Our target is a YdhG-like domain-containing protein from Actinomycetes. The site is mostly beta strands and their connecting loops, with some helix, and it mixes hydrophobic, polar and charged side chains.

The target sequence: MGTVTDYLAAIDDAGRRAALTRVIDLARQVVPDAEEGMGYGMPALRHRGKPLVAVVWAAKHLSVFPFSSAVVDAVAGDLDGFSLSKGTIRFTEDRPVPDAVVARLVRLRADEIEGRR

We start from this antibody Fv: VH: EVKLEESGGGLVQPGGSMKLSCAASGFSFSSYEMDWVRQSPEKGLEWVAEIQTKSKNYATNYAESVKGRFTISRDDSRSVVYLQMNNLKPEDTGIYYCTGYLSDYWGQGTTLTVSS VL: DIVLTQSPASLAVSLGQRATISCRASESVTIGGNLGFNWFQQKAGQPPKFLIYAASNLLSGVPARFSGSGSGTDFSLIIHPVEEDDTAVYFCQQERENSSTFGGGTKLEIK

Backbone model:
């Protein structure tokens, strides 16, 4: 019943799968007890019953969805040259979100969920 | 600021050839797929061609209506994408846009007219 | 190729009211949660502008009065409340690995 695991496994393109898997792996390092589930109709990691992070692929890009526009805003200064939208970060295999930025956005979202920020 | 600037359009007779260029600046050009999209009153917006990045071996795809006649290419060192168009037909008439940066940006377009 | 059929071809909406634009695909464009369905706005004399990706996600700078929904074959763009600046032609688009198609467009006028 791994919604995120099943989503990643269904991706045929190995490079696309690896890029999204890396984001999820980093998220699990930040929040080791995150559980797989759904958030706003998409496979997502969840923390304390709330959506933590999701990843999505499309024909021309990949996305990280931290379920918080405030979190995206907080890391935007480290993402010059990335396409941002409300509550999401769009990236490609050739230009991944830096690992440190992924870890930070997950930490910030977990803090929101925990009530620390 | 991201900028895409198409050039090379004009008037050409049926059966002729034309090469379009699109100069890109303001983003990491080599990291993004590039596309050509055309627009005419008769057919509206029509995707024409795509070219992938170096990591995807510059793979290309074409609309069925242009396969075998059009060739998309790119020069990452100059940040330019090209469209070589051969055996042009009246139905190829339109405004040709290049798009990039995940389709966030479109150029102003260059007009191709194929007419006797 | 997937055919996208937009309706209506044109509509006139009073300032402040709701505009609803529909797009129907000839086959499903939602595959495994992949969201290759987009909306574009084109004002007179300008290139298309990307509004919504993955059926419902607004790009940065797009006003909250725009919304998108749908899955499978049926998709909608809603503008509420409609403002003068929304006069434009709106296009839906589907994308796949090796092809892309656009709808025929819907002209929105403010009456």
């Amino acid at each position: 019943m791994g919604t995120v695991t099943d989503y990643l496994a269904a991706i045929d393109d190995a490079g696309r799968r690896a890029a999204l898997t890396r984001v999820i792996d980093l998220a699990r390092q930040v929040v080791p007890d995150a559980e797989e589930g759904m958030g706003y109709g998409m496979p997502a990691l969840r923390h304390r019953g709330k959506p933590l992070v999701a990843v999505v692929w499309a024909a021309k890009h990949l996305s990280v969805f931290p379920f918080s526009s405030a979190v995206v805003d907080a890391v935007a200064g480290d993402l010059d040259g990335f396409s941002l939208s409300k509550g999401t970060i769009r990236f490609t295999e050739d230009r991944p979100v830096p690992d440190a930025v992924v870890a930070r956005l997950v930490r910030l979202r977990a803090d929101e969920i925990e009530g620390r920020r | 600021e991201v900028k895409l600037e198409e050039s090379g359009g004009g008037l050409v007779q049926p059966g002729g050839s034309m090469k379009l260029s699109c100069a890109a600046s303001g983003f990491s050009f080599s990291s993004y797929e590039m596309d050509w999209v055309r627009q005419s009153p008769e057919k509206g917006l029509e995707w024409v061609a795509e070219i992938q990045t170096k990591s995807k071996n510059y793979a290309t795809n074409y609309a069925e209506s242009v396969k075998g006649r059009f060739t998309i290419s790119r020069d990452d060192s100059r940040s330019v994408v090209y469209l070589q168009m051969n055996n042009l037909k009246p139905e190829d008439t339109g405004i040709y846009y290049c798009t990039g940066y995940l389709s966030d940006y479109w150029g102003q377009g260059t007009t191709l007219t194929v007419s006797s | 190729d997937i055919v996208l059929t937009q309706s209506p071809a044109s509509l006139a909406v009073s300032l402040g009211q709701r505009a609803t634009i529909s797009c129907r695909a000839s086959e499903s464009v939602t595959i495994g949660g992949n969201l290759g369905f987009n909306w574009f706005q084109q004002k007179a004399g300008q290139p298309p502008k990307f509004l919504i990706y993955a059926a419902s996600n607004l790009l940065s700078g797009v006003p909250a009065r725009f919304s998108g929904s749908g899955s499978g074959t049926d998709f909608s763009l809603i503008i509420h409340p409609v403002e003068e600046d929304d006069t434009a032609v709106y296009f839906c688009q589907q994308e796949r690995e090796n092809s892309s198609t656009f709808g025929g467009g819907t002209k929105l006028e403010i009456k």

HC and LC mark the antibody's heavy and light chains, each numbered sequentially. Every structure and outcome here is computed, and none is confirmed by experiment. Each mutant is compared with the template, meaning the best design so far.

## Mutant 1

We begin with HC Asp104Arg in CDR-H3 and LC Asn34Tyr in CDR-L1. The starting antibody has no reliable placement on the target, so we cannot say what either old residue touches. Predicted affinity falls. The mutant cannot be placed either, leaving the cause open.

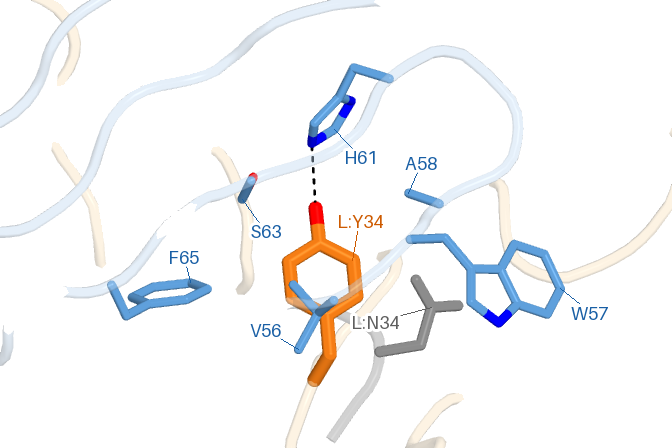
LC Asn34Tyr near target Val56, Trp57 and Phe65, with the old side chain gray, the new one orange and the target blue. These views use one predicted model apiece and draw its polar contacts as dashes; the text goes by what most predictions agree on, which may be fewer bonds.

## Mutant 2

Next come HC Leu102Ile in CDR-H3, LC Asn34Thr, and the framework swap LC Tyr53Val, again with no known contacts to start from. This is a poorer predicted binder. Its position stays uncertain, so no single swap can be blamed.

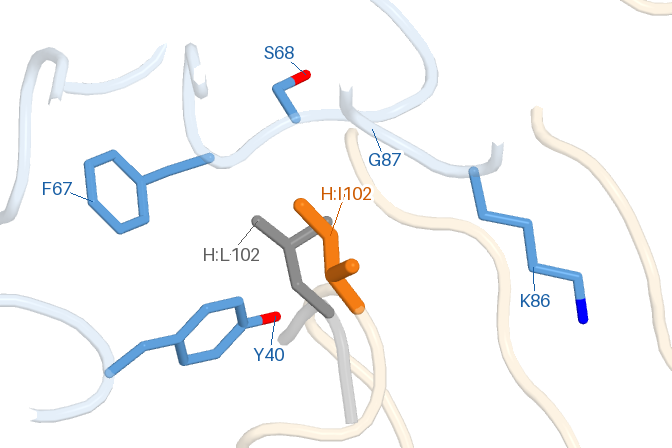
HC Leu102Ile, with target Tyr40, Phe67 and Lys86.

## Mutant 3

On the same unplaced template, HC Glu33Gly removes a charge from CDR-H1, and LC Gly32Gln adds a polar side chain to CDR-L1. Predicted affinity rises, and this becomes the template. We now have a credible complex, in which LC Gln32 grazes target Tyr7 and Ala10 while HC Gly33 makes no lasting contact. Such light contact hardly explains the gain, and either swap could be responsible.

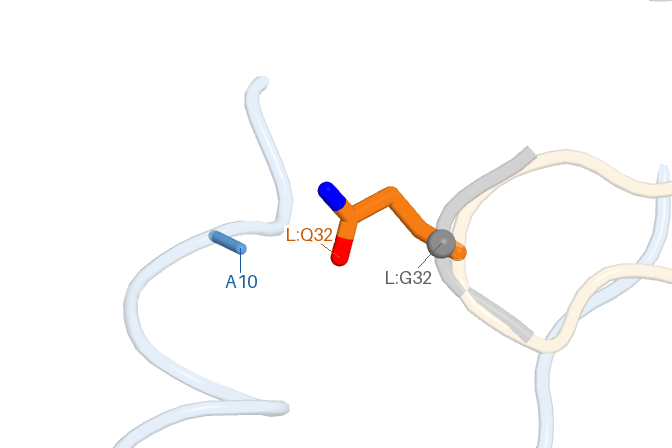
LC Gly32Gln beside target Ala10.

## Mutant 4

LC Ile31Phe and LC Gly36Asp change CDR-L1 residues that have no consistent partner on the target. Predicted affinity holds about level, so the template stays. Yet LC Phe31 rests against target Trp57, while LC Asp36 meets Ala58 and hydrogen-bonds to the backbone of Ala59. New contacts do not guarantee a better prediction.

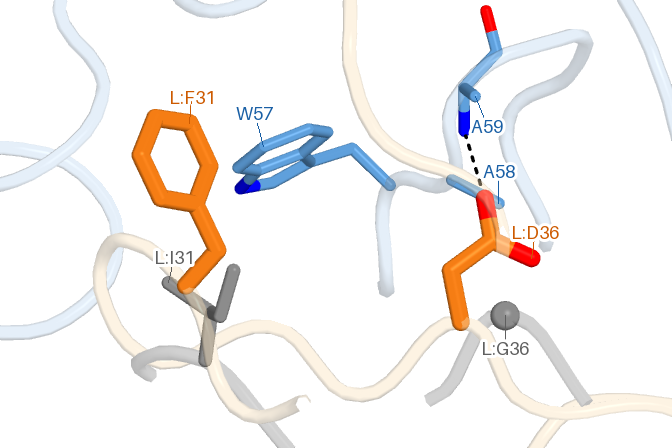
LC Gly36Asp and Ile31Phe, with target Trp57, Ala58 and Ala59.

## Mutant 5

Now a single swap in CDR-L2, LC Leu59Gln. The leucine brushes target Ser83, Leu84, Ser85 and Arg90. The result is a poorer predicted binder, with no dependable placement. Perhaps this template needs even that light contact from a nonpolar side chain.

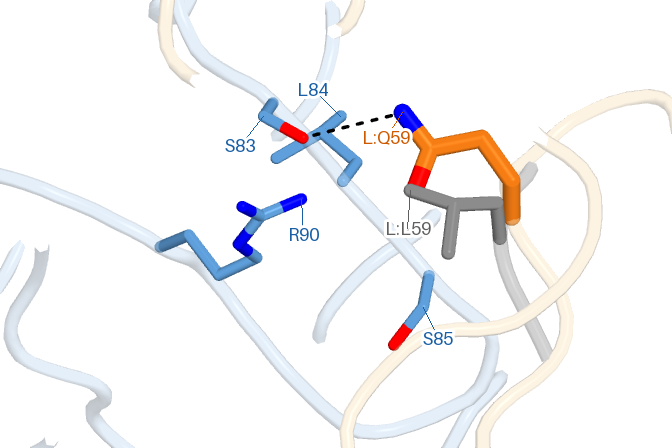
LC Leu59Gln, with target Ser83, Leu84, Ser85 and Arg90.

## Mutant 6

In CDR-H1 we have HC Ser31Gly and HC Tyr32Arg. The serine lies against target Asp94; the tyrosine leans on Thr92 and hydrogen-bonds to the backbone of Gly81. Predicted affinity falls sharply, and the binding mode becomes unclear. Losing the tyrosine's ring and hydroxyl is a plausible cause, though the glycine may contribute.

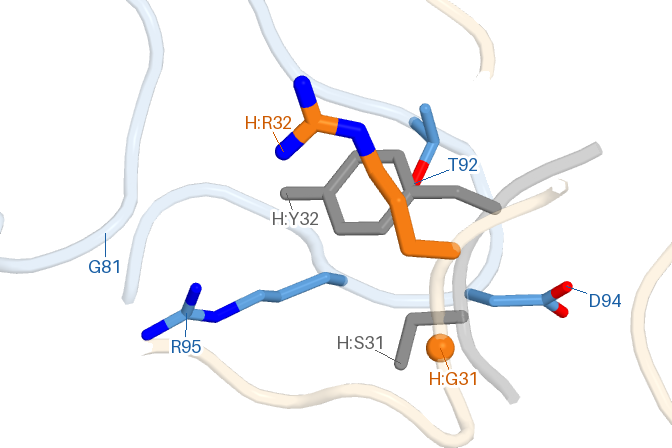
HC Ser31Gly and Tyr32Arg, with target Gly81, Thr92, Asp94 and Arg95.

## Mutant 7

LC Asn57Lys lengthens a CDR-L2 residue that only skims target Phe65, Ser85 and Thr88. Predicted affinity is essentially unchanged, and we keep the template. The lysine settles against Phe65, but LC Tyr53 loses its hydrogen bond to target Thr88. The two effects may cancel.

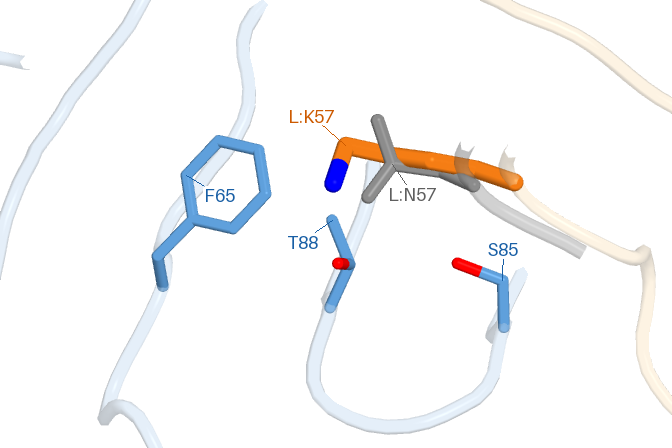
LC Asn57Lys, with target Phe65, Ser85 and Thr88.

## Mutant 8

Back in CDR-L1, we combine LC Val29Leu, Asn34Leu and Leu35Glu. Of the old residues, only the asparagine holds a contact, against target Trp57. This is a far poorer predicted binder, and it cannot be placed with confidence. The glutamate may bring a charge too near a hydrophobic surface, but that swap is not isolated.

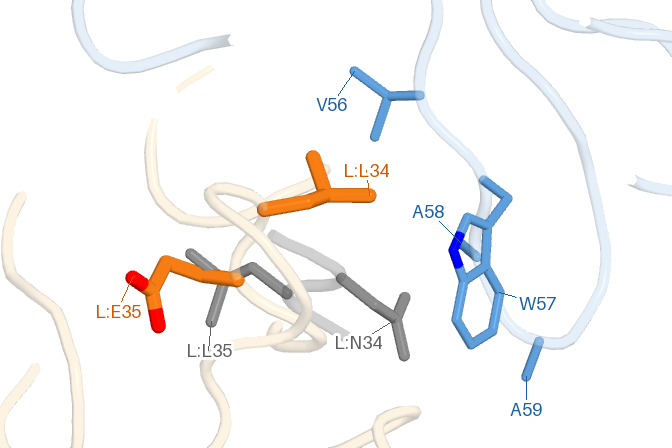
LC Asn34Leu and Leu35Glu, with target Val56, Trp57, Ala58 and Ala59.

## Mutant 9

Here HC Ser31Met joins HC Tyr101Ser in CDR-H3. The old serine touches target Asp94, and the tyrosine sits against Gly81, hydrogen-bonding to the backbone there and at Phe82. Predicted affinity falls, with no trustworthy complex to inspect. Either added bulk at HC 31 or the missing tyrosine could matter.

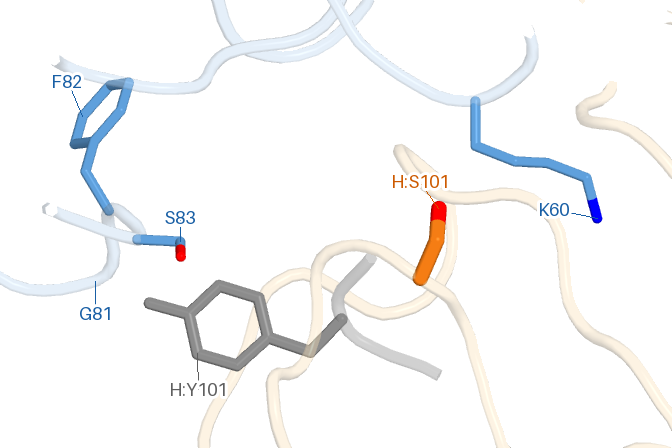
HC Tyr101Ser, with target Lys60, Gly81, Phe82 and Ser83.

## Mutant 10

HC Gln52Lys in CDR-H2 comes with LC Leu35Phe and LC Gly36Asp. None of the old residues engages the target consistently. We get a better predicted binder and carry all three swaps forward. LC Phe35 just reaches target Ala58, LC Asp36 presses against it, and HC Lys52 finds no regular partner. Since the aspartate brings no net gain in mutant 4, its companions probably matter here.

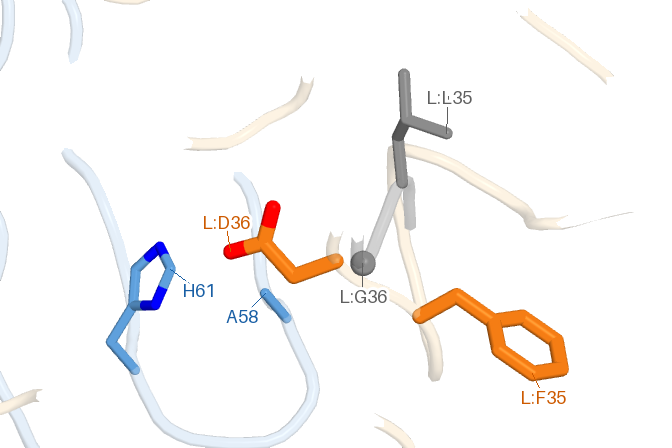
LC Gly36Asp and Leu35Phe, with target Ala58 and His61.

## Mutant 11

We pair HC Tyr101Gly with LC Arg96Ser in CDR-L3. The tyrosine contacts target Gly81 and Phe82 and hydrogen-bonds to their backbone; the arginine grazes Ala59. Predicted affinity rises, and both swaps enter the template.

HC Gly101 has no lasting contact, and LC Ser96 brushes target Ala59 and Lys60. LC Phe50 now meets target Arg90, while HC Asp35 and LC Glu95 lose their salt bridges to Lys60. Smaller side chains may let the antibody reseat, though the contacts alone do not explain the gain. The tyrosine is evidently dispensable here, so its loss need not explain mutant 9.

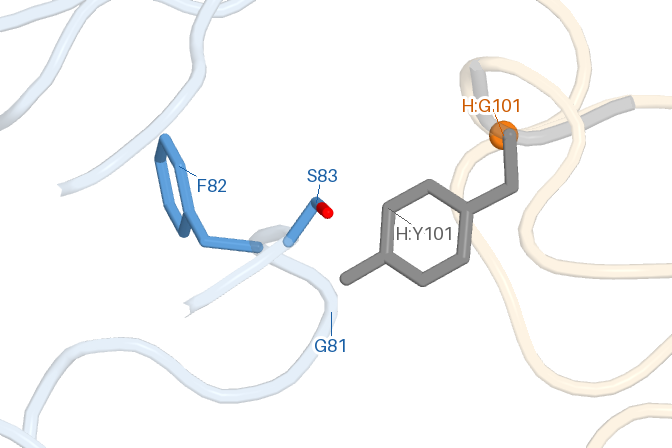
HC Tyr101Gly, with target Gly81, Phe82 and Ser83.

## Mutant 12

This mutant carries LC Ile31Phe, Gly33Arg and Leu59Gln. The isoleucine and glycine have no stable contacts, and the leucine still skims target Ser83 through Ser85 and Arg90. It is a better predicted binder and becomes the template.

LC Phe31 lies against target Gly41 and Met42, LC Gln59 hydrogen-bonds to Ser83, and LC Arg33 stays unengaged. LC Gln32 gains packing and a backbone hydrogen bond at target Trp57, plus a hydrogen bond to Tyr7, while LC Tyr53 loses its bond to Thr88. Leu59Gln on its own lowers predicted affinity in mutant 5, so either context changes its effect or the other swaps outweigh it.

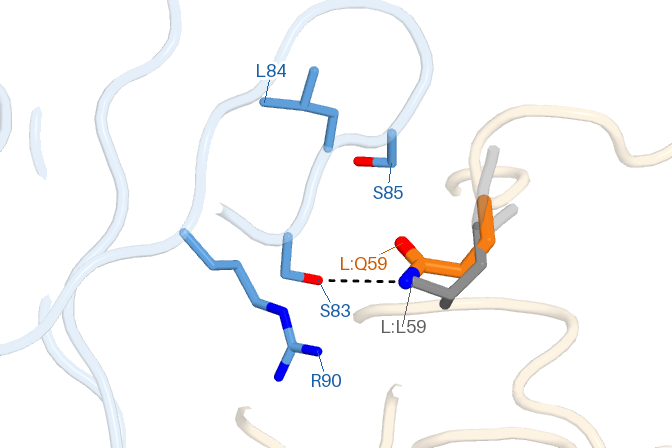
LC Leu59Gln, with target Ser83, Leu84, Ser85 and Arg90.

## Mutant 13

Consider HC Ser55Tyr and Lys56Asn in CDR-H2, together with LC Phe35Tyr. The serine hydrogen-bonds to target Asp94, the lysine forms a salt bridge with Glu93, and the phenylalanine nestles against Val56 and Phe65. Predicted affinity falls steeply, and the placement becomes unreliable. Each swap could hurt: the first crowds a short polar contact, the second removes a matching charge, and the third brings a hydroxyl to a hydrophobic patch.

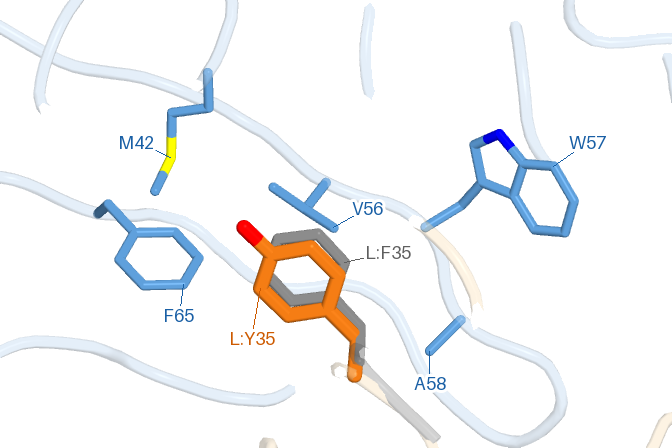
LC Phe35Tyr, with target Met42, Val56, Trp57 and Phe65.

## Mutant 14

Now we see LC Asn34Leu alone, on a template where the asparagine no longer holds a contact. Predicted affinity rises, and the swap is kept. The leucine makes no steady contact either, but neighbouring LC Phe35 gains target Met42, while HC Ser31 loses Arg95. The benefit is probably indirect, through the shape of CDR-L1. It also suggests that the other swaps, or the earlier template, account for mutant 8.

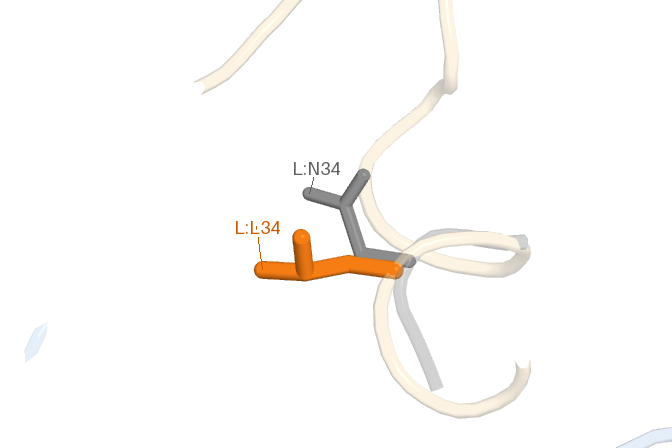
LC Asn34Leu, with no target residue close enough to draw.

Mutant 14 is the best design overall, a far better predicted binder than the start, with a confidently modelled interface. It carries HC Glu33Gly, Gln52Lys and Tyr101Gly, and LC Ile31Phe, Gly32Gln, Gly33Arg, Asn34Leu, Leu35Phe, Gly36Asp, Leu59Gln and Arg96Ser.

Its sequence: VH: EVKLEESGGGLVQPGGSMKLSCAASGFSFSSYGMDWVRQSPEKGLEWVAEIKTKSKNYATNYAESVKGRFTISRDDSRSVVYLQMNNLKPEDTGIYYCTGGLSDYWGQGTTLTVSS VL: DIVLTQSPASLAVSLGQRATISCRASESVTFQRLFDFNWFQQKAGQPPKFLIYAASNLQSGVPARFSGSGSGTDFSLIIHPVEEDDTAVYFCQQESENSSTFGGGTKLEIK

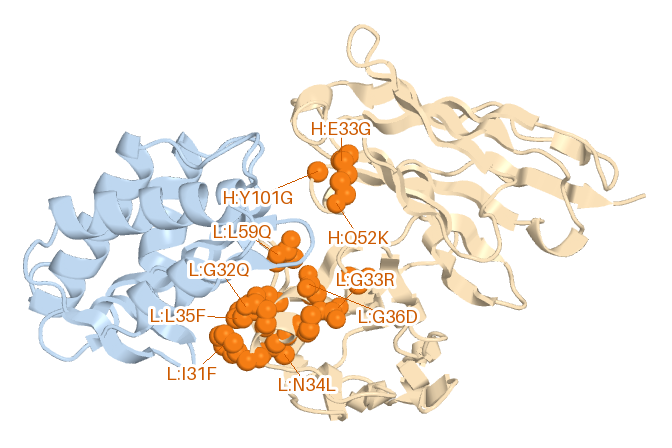
The whole complex, with the target pale blue, the antibody pale orange and side chains that differ from the start as orange spheres.

So what does this target want? The predictions favor nonpolar rings at LC 31 and 35, covering target Met42, Pro43, Val56 and Phe65. Beside them they favor hydrogen-bonding side chains: LC Gln32 for target Tyr7 and Trp57, and LC Asp36 for the Ala59 backbone. Along the strands, LC Tyr53 bonds to target His61 and Ser63, LC Gln59 bonds to Ser83, and the CDR-L2 backbone pairs with Leu84 and Lys86. LC Phe50 and HC Leu102 supply nonpolar packing against target Arg90.

The modelled interface also matches charges: HC Asp104 with target Arg90, HC Glu50 with Lys60, LC Glu97 with Arg16, and HC Lys56 with Asp13 and Glu93. Small hydroxyl residues, HC Thr53 and Ser55, serve target Asp94, and HC Tyr32 reaches the Gly81 backbone.

The predictions disfavor mutants that put charge or polarity at LC 35, replace HC Ser31 or Tyr32, or disturb HC Ser55 and Lys56. Those warnings all come from combined swaps, so the individual culprits remain uncertain.